The target was a DUF5643 domain-containing protein from Bacillales.

Target sequence: MRFTVEKIKLTPITTNITTQMVLTDNSKFTLSPLAMSVGVDMFDDQGNKLNLINGNGWNATDGSVQTMDLRYHPFEAVPKTITLKPYVRLYEENQMGVYQLDENNEPKIQYIPELEVTLPIN

Starting binder sequence: MEIEIEGIRIRITIKPQDNPKSDDVLIHITIELTAKTDDEDVIEDAQELAQEIRDDVQRKLKVNVSMMRAAGNTFLLEFFIKVPKSLL

Here is the predicted structure of the unmutated complex.
Amino acid sequence: MRFTVEKIKLTPITTNITTQMVLTDNSKFTLSPLAMSVGVDMFDDQGNKLNLINGNGWNATDGSVQTMDLRYHPFEAVPKTITLKPYVRLYEENQMGVYQLDENNEPKIQYIPELEVTLPIN
Amino acid sequence: MEIEIEGIRIRITIKPQDNPKSDDVLIHITIELTAKTDDEDVIEDAQELAQEIRDDVQRKLKVNVSMMRAAGNTFLLEFFIKVPKSLL
Repeated sequence: MRFTVEKIKLTPITTNITTQMVLTDNSKFTLSPLAMSVGVDMFDDQGNKLNLINGNGWNATDGSVQTMDLRYHPFEAVPKTITLKPYVRLYEENQMGVYQLDENNEPKIQYIPELEVTLPIN
Repeated sequence: MEIEIEGIRIRITIKPQDNPKSDDVLIHITIELTAKTDDEDVIEDAQELAQEIRDDVQRKLKVNVSMMRAAGNTFLLEFFIKVPKSLL
């Protein structure tokens, strides 16, 4: 699985990124043509997580490539770096399309640490 | 549930997930809009309708709605609602 950041734009009202996720034959994570399970969490240089406003995604026909435009709330102060942590939501093994839930009754996520990206911001 | 309006199929899936460890039921909602033709006007109408539904759901329910364009002229929306078990 390969994760790339194609574009990043910080504004006073939103922080926006465009990303691409490419599946490989040996990927541990499943992306389907209709996969809504993949996401990206964004953190500042102090480890604070930005809340997502919304996202738009595009899948290739075979589900091998997913492009995402993600919009987050703005940073209060421009950070020196940002960290992007791609993740997948985990499915129940015996129930198609049913997410595993965490202790807070929310879909469990699994970060993919080998895909984590830290980008300098001036 | 499934309906069709002017060449656009709308399929809504609602999956409640009961977690015994929680006082809430998590309701997983998926909305699939498919343009049943290759007419670009119908495809654009489906995209616009998906965006309107997303905006309405986000405003009225105050939840994040994920949107995905998939193959087959299909637009997917996904969101979650927590409902207290005391209301069920």

All structures and binding outcomes described here were computed, and none was measured experimentally.

In the first round, mutating binder arginine 69 to asparagine was predicted to help binding. The starting design could not be placed reliably on the target. With Asn69, the binder's fourth strand formed backbone hydrogen bonds with target Gly57 and Asn59, and the new residue rested against target Trp58. A shorter, neutral side chain may have let the strands approach closely enough to pair. This design became the running best.

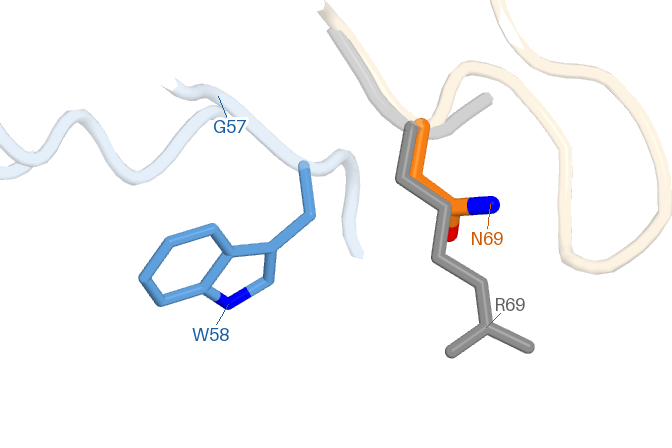
Arginine 69 to asparagine near target Gly57 and Trp58, with the old side chain in gray, the new one in orange and target residues in blue. These views use one predicted model apiece and draw its polar contacts as dashes; the description keeps to bonds found in a majority of the models.

Changing valine 25 to leucine in the binder's third strand gave predicted binding about equivalent to that of the running best. Val25 had only grazed target Asn105, and the larger leucine made no lasting contact. Binder Leu76 and Phe80 also lost contact with target Met36 and Arg89, respectively, at little apparent cost. The mutation was not kept.

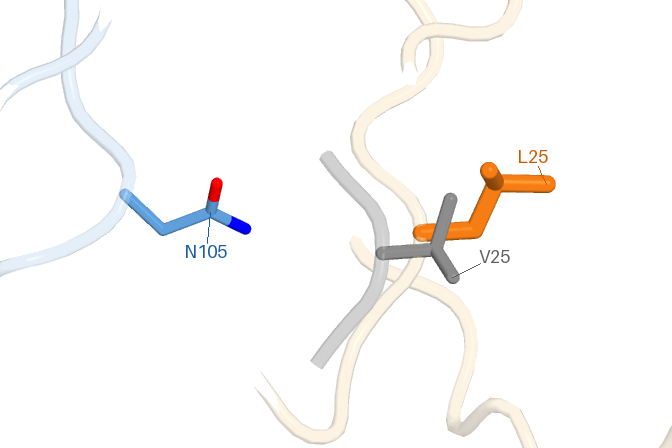
Valine 25 to leucine, shown with target Asn105.

When the binder took on leucine 26 to methionine and arginine 54 to tyrosine, the result was a predicted loss of binding. Leu26, in the third strand, had lain against target Leu101. Arg54, in the first helix, had touched target Asn54 and hydrogen-bonded to target Asn56 and the Gly55 backbone. The mutant had no dependable placement. A rigid aromatic ring may have suited that polar patch poorly, but the methionine could also have been responsible, and both were discarded.

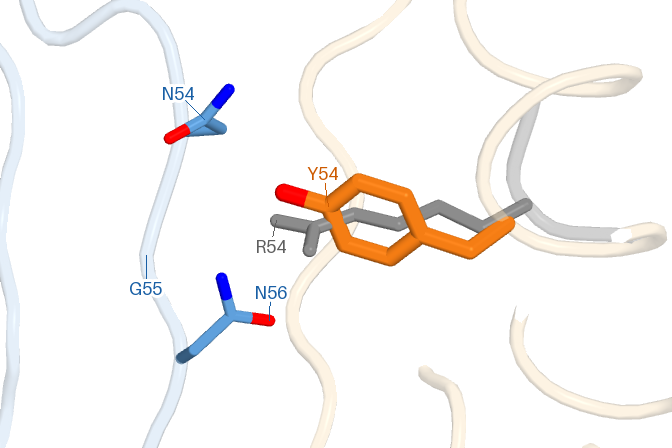
Arginine 54 to tyrosine, shown with target Asn54, Gly55 and Asn56.

Modelled binding under glutamate 78 to lysine and lysine 82 to isoleucine was severely impaired. Both positions lay in the binder's fifth strand. Glu78 had formed a salt bridge with target Arg89, hydrogen-bonded to Tyr99 and touched Met36, while Lys82 had paired with target Glu106 and bonded to the Asn104 backbone. Reversing one charge and removing the other probably destroyed this electrostatic match, and no reliable complex emerged. Neither mutation was retained.

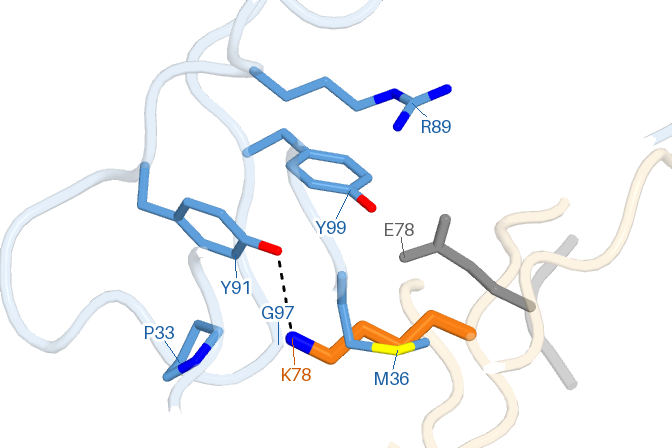
Glutamate 78 to lysine, shown with target residues including Met36, Arg89 and Tyr99.

Lysine 15 to phenylalanine, together with leucine 26 to tyrosine, appeared to hurt predicted binding badly. Lys15, in the binder's second strand, had donated hydrogen bonds to the backbone of target Met96 and Gly97, which phenylalanine's side chain cannot do. Tyrosine put a larger, partly polar ring where Leu26 had met target Leu101. The binder again lacked a credible position, and the pair was dropped. Both replacements of Leu26 had accompanied another mutation, so its own importance remained uncertain.

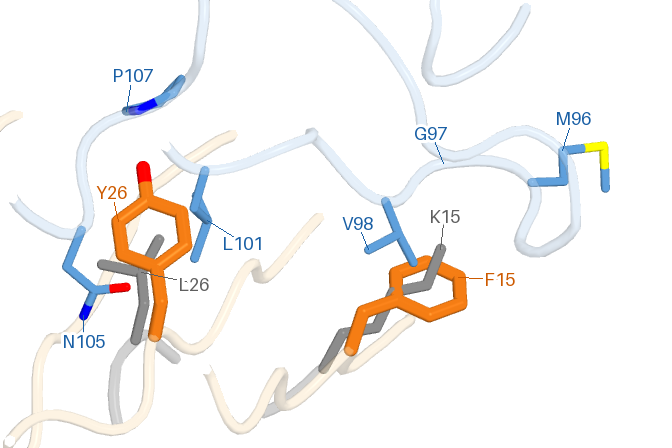
Lysine 15 to phenylalanine and leucine 26 to tyrosine, shown with target residues including Met96, Gly97 and Leu101.

Compared with the running best, arginine 54 to glutamine with asparagine 64 to serine produced tighter predicted binding. Binder Gln54 kept the hydrogen bond to target Asn56 but gave up arginine's other contacts. In the binder loop before the fourth strand, Asn64 had merely brushed target Leu52 and Ile53, whereas Ser64 bonded to the Ile53 backbone. Binder Gln58 also gained a hydrogen bond to target Asn54, and binder Met67 came against target Asn56. Smaller polar side chains may have allowed a closer fit here, and both were carried forward.

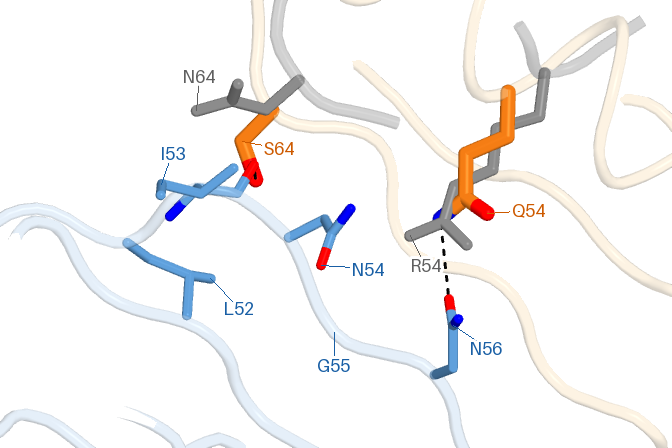
Arginine 54 to glutamine and asparagine 64 to serine, shown with target Leu52 through Asn56.

Introducing glutamine 54 to serine and methionine 68 to phenylalanine led to a loss of predicted binding. Binder Ser54, probably too short, no longer reached target Asn56. In the fourth strand, Phe68 kept methionine's contacts with target Gly57, Trp58 and Gln66 but exchanged Met36 for Ala35 and Asn59. New contacts elsewhere, including a backbone bond between binder Val65 and target Gly55, evidently did not compensate. The running best was unchanged.

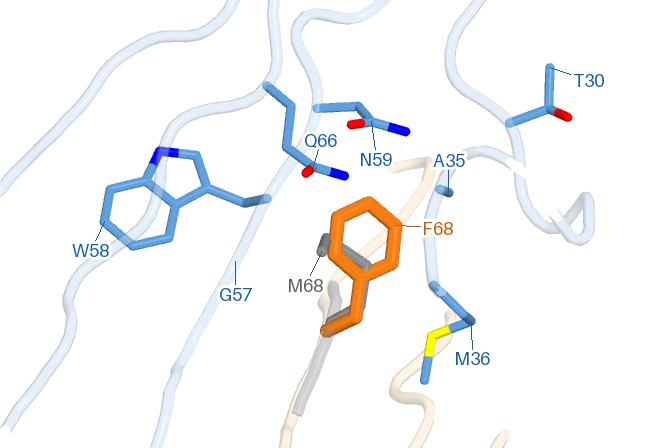
Methionine 68 to phenylalanine, shown with target residues including Ala35, Met36, Trp58 and Gln66.

Predicted binding under valine 65 to proline and asparagine 69 to glutamine was improved. Binder Val65 had only skimmed target Ile53 through Gly55, whereas Pro65 settled against Leu52 and may have stiffened its loop. Gln69 gave up asparagine's backbone pairing and its contact with target Trp58. Instead it lay against target Leu34, Met36 and Gly57 and hydrogen-bonded to Asn59 and Gln66. Binder Gln54, Gln58 and Ser64 gained bonds to the target backbone, while binder Met67 lost its pairing with target Gly55 and Gly57.

These changes suggested that the fourth strand had slid along its partner into a new register, although neither mutation could be credited alone. The double mutant became the running best.

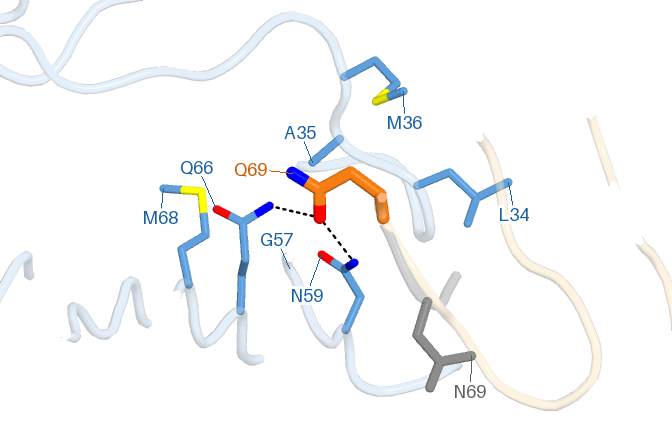
Asparagine 69 to glutamine, with the old binder laid onto the new pose, shown with target residues including Leu34, Met36, Asn59 and Gln66.

Serine 66 to glycine with leucine 76 to phenylalanine seemed to hurt modelled binding. In the binder's fourth strand, Gly66 preserved the backbone bonds to target Ile53 and Gly55, though glycine's flexibility generally destabilizes strands. In the fifth, Leu76 had touched both target Leu34 and Met36, but the bulkier Phe76 met only Met36. Either effect could have accounted for the decline, and the pair was set aside.

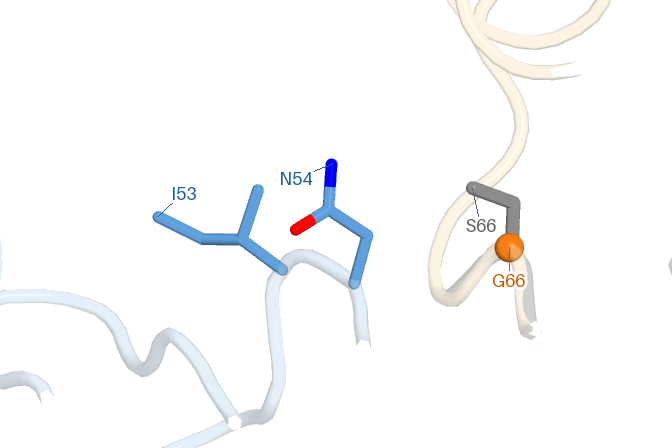
Serine 66 to glycine, shown with target Ile53 and Asn54.

Asparagine 19 to tyrosine and glutamine 69 to isoleucine produced looser predicted binding than the running best. In a binder loop, Tyr19 traded a hydrogen bond with target Asn105 for contact with Asp102 and Glu103. Ile69 still touched target Met36 and Gly57 but lost Leu34 and, lacking an amide, the bonds to Asn59 and Gln66. Binder Ala70 also lost a hydrogen bond to target Asn59. Nonpolar contact apparently did not replace these polar interactions, and neither mutation was kept.

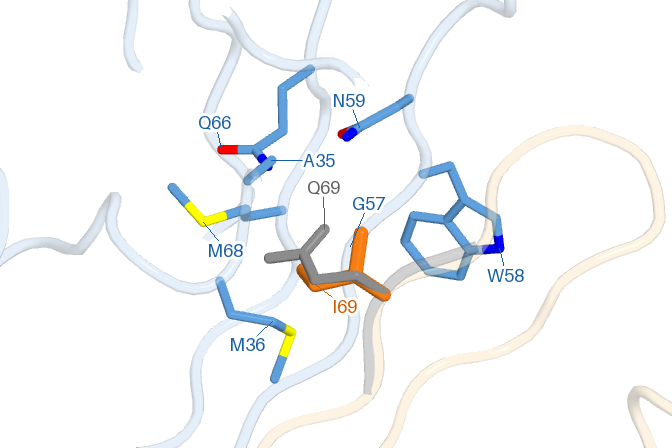
Glutamine 69 to isoleucine, shown with target residues including Met36, Gly57, Asn59 and Gln66.

With methionine 67 changed to leucine, the binder suffered a predicted loss of binding. Met67 had rested against target Gly55 and Leu70. Leu67 instead touched target Asn56 and paired its backbone with Gly55 and Gly57, as this position had before the apparent register shift. Despite some new contacts nearby, binder Gln58 and Ser66 lost their bonds to target Ile53, and Pro65 left target Leu52. Methionine's long, unbranched side chain may have held the newer register better, and it was retained.

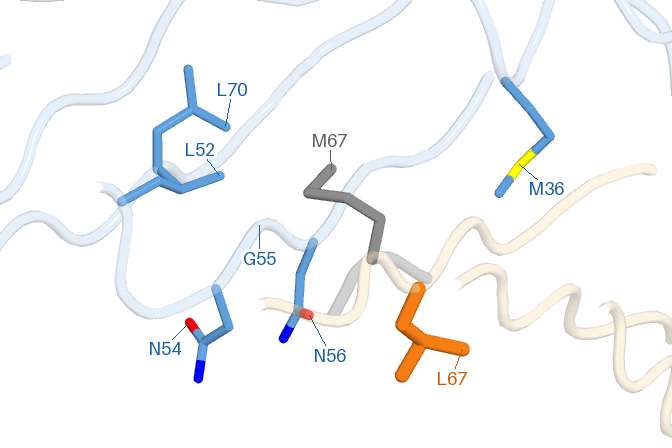
Methionine 67 to leucine, shown with target residues including Gly55, Asn56 and Leu70.

Computed binding under histidine 28 to lysine was greatly impaired. In the binder's third strand, Lys28 kept histidine's contact with target Tyr99 and even added a hydrogen bond to the Gly97 backbone, so the local contacts did not explain the result. Farther away, binder Met67 reverted to its earlier pairing, and binder Asn19, Gln58 and Pro65 lost contacts with target Asn105, Ile53 and Leu52, respectively. This wider rearrangement may have been the cost, and the mutation was discarded.

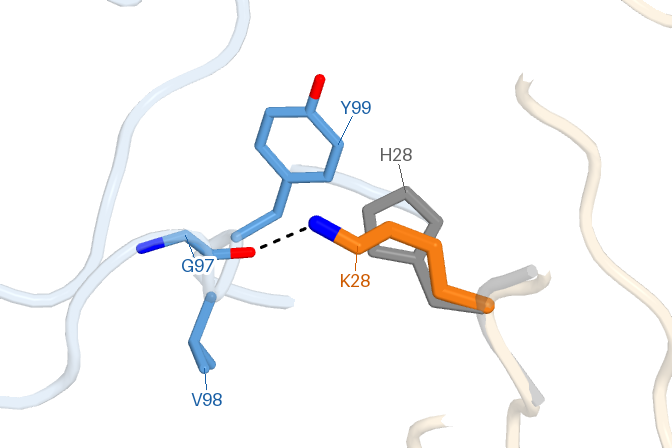
Histidine 28 to lysine, shown with target Gly97, Val98 and Tyr99.

Glutamine 51 to glutamate with alanine 70 to proline was predicted to hurt binding severely. Binder Gln51, in the first helix, had been only marginally in contact with target Asn56, and Glu51 found no consistent partner. Ala70 had joined the fourth strand to target Gly57 and Asn59 through backbone hydrogen bonds. Proline has no backbone amide hydrogen to donate, and Pro70 lost these bonds, touching target Leu31 instead. Binder Met67 again slipped into its earlier pairing. The proline was the likelier cause, though it was not tested alone, and both mutations were dropped.

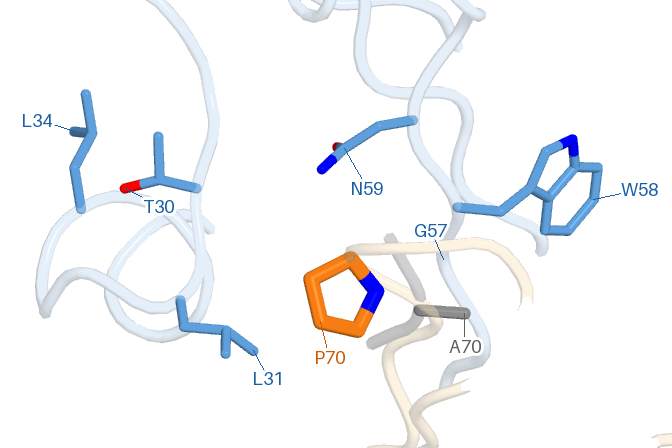
Alanine 70 to proline, shown with target residues including Leu31, Gly57 and Asn59.

Relative to the running best, aspartate 18 to glutamate with histidine 28 to aspartate gave roughly equivalent predicted binding. Neither acid at binder loop position 18 engaged the target consistently, and Asp28 kept only a faint contact with target Tyr99. Binder Leu26 and Ala71 gained contacts with target Pro107 and Leu34, perhaps offsetting losses at binder Gln17, Asn19 and Ser66. The histidine ring thus seemed dispensable, even though lysine had been poorly tolerated there. The running best stood.

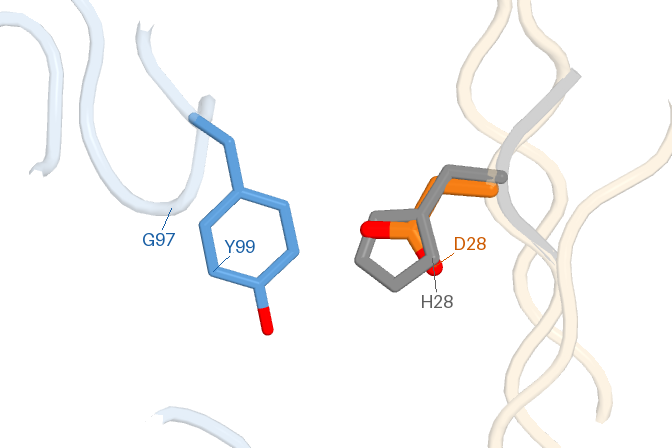
Histidine 28 to aspartate, shown with target Gly97 and Tyr99.

When the binder took on asparagine 19 to leucine and leucine 76 to glutamate, the result was a large loss of predicted binding. Leu19 touched target Asn105 but could not replace asparagine's hydrogen bond, and binder Ser22 and Asp24 also lost hold of that residue. Glu76 remained against target Leu34 but left Met36. A charge on this hydrophobic patch was probably costly, although its share could not be separated from that of the loop mutation. Neither was carried forward.

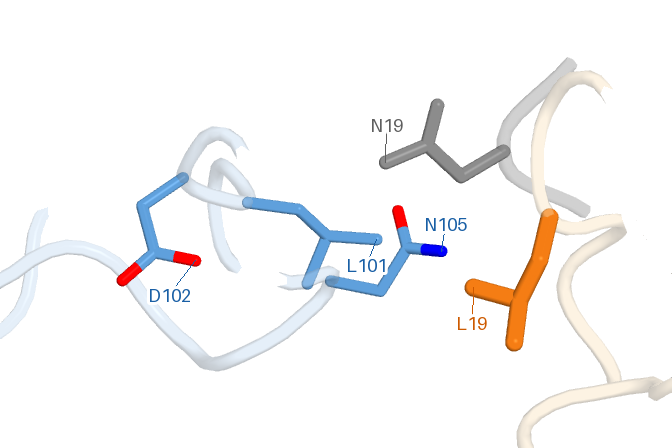
Asparagine 19 to leucine, shown with target Leu101, Asp102 and Asn105.

Predicted binding under glutamine 58 to histidine was improved. From the binder's first helix, Gln58 had hydrogen-bonded to target Asn54 and the Ile53 backbone, whereas His58 lay against Ile53. Binder Ala71 gained contact with target Leu34, while Ser66 lost its backbone bond to target Ile53. The ring's fit against a hydrophobic side chain may have outweighed hydrogen bonds that water could also supply. The mutation was kept.

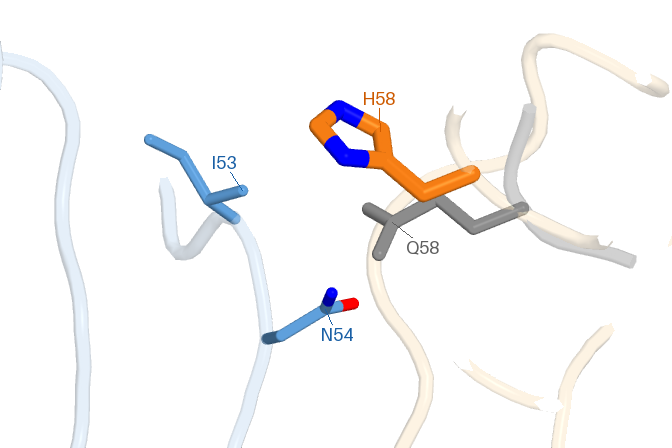
Glutamine 58 to histidine, shown with target Ile53 and Asn54.

This design was the best overall, with a confidently modelled interface and far better predicted binding than the start. It differed from the starting binder at Gln54, His58, Ser64, Pro65 and Gln69.

Final binder sequence: MEIEIEGIRIRITIKPQDNPKSDDVLIHITIELTAKTDDEDVIEDAQELAQEIQDDVHRKLKVSPSMMQAAGNTFLLEFFIKVPKSLL

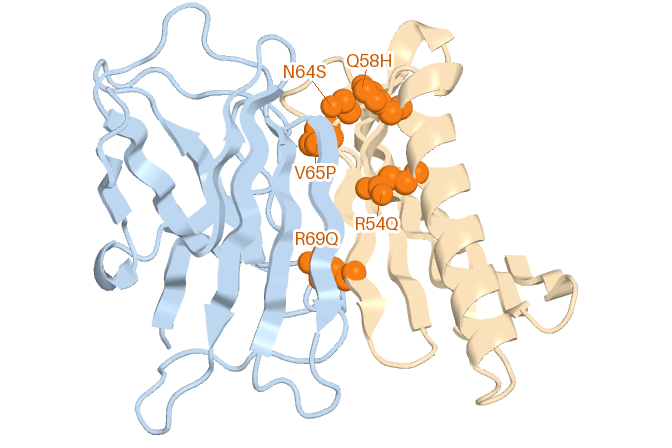
The whole final complex, with the target in pale blue, the binder in pale orange and the side chains that differ from the start as orange spheres.

The predictions favored a binder whose fourth strand paired with target Gly55 through Asn59, using the backbones of binder Ser66, Met68 and Ala70. Methionine at 67 reached target Leu70, and glutamine at 69 combined contact with target Leu34 and Met36 with hydrogen bonds to Asn59 and Gln66. Beside this strand, the preferred binder residues were a small polar serine at 64 and proline at 65 near target Leu52, a histidine ring at 58 against target Ile53, and a polar side chain at 54 long enough to reach target Asn56.

Elsewhere, the predictions favored keeping aliphatic binder residues at 76 and 26 against target Leu34, Met36 and Leu101, an acid at 78 opposite target Arg89, a base at 82 opposite target Glu106, and an amide at 19 for target Asn105, although these preferences rested on paired mutations. They disfavored leucine at binder position 67 and lysine at 28, each tested alone. With less certainty, they also weighed against proline or glycine within the pairing strand, a charge on the hydrophobic patch, disrupted salt bridges, and nonpolar replacements for hydrogen-bonding side chains at 15, 19 and 69.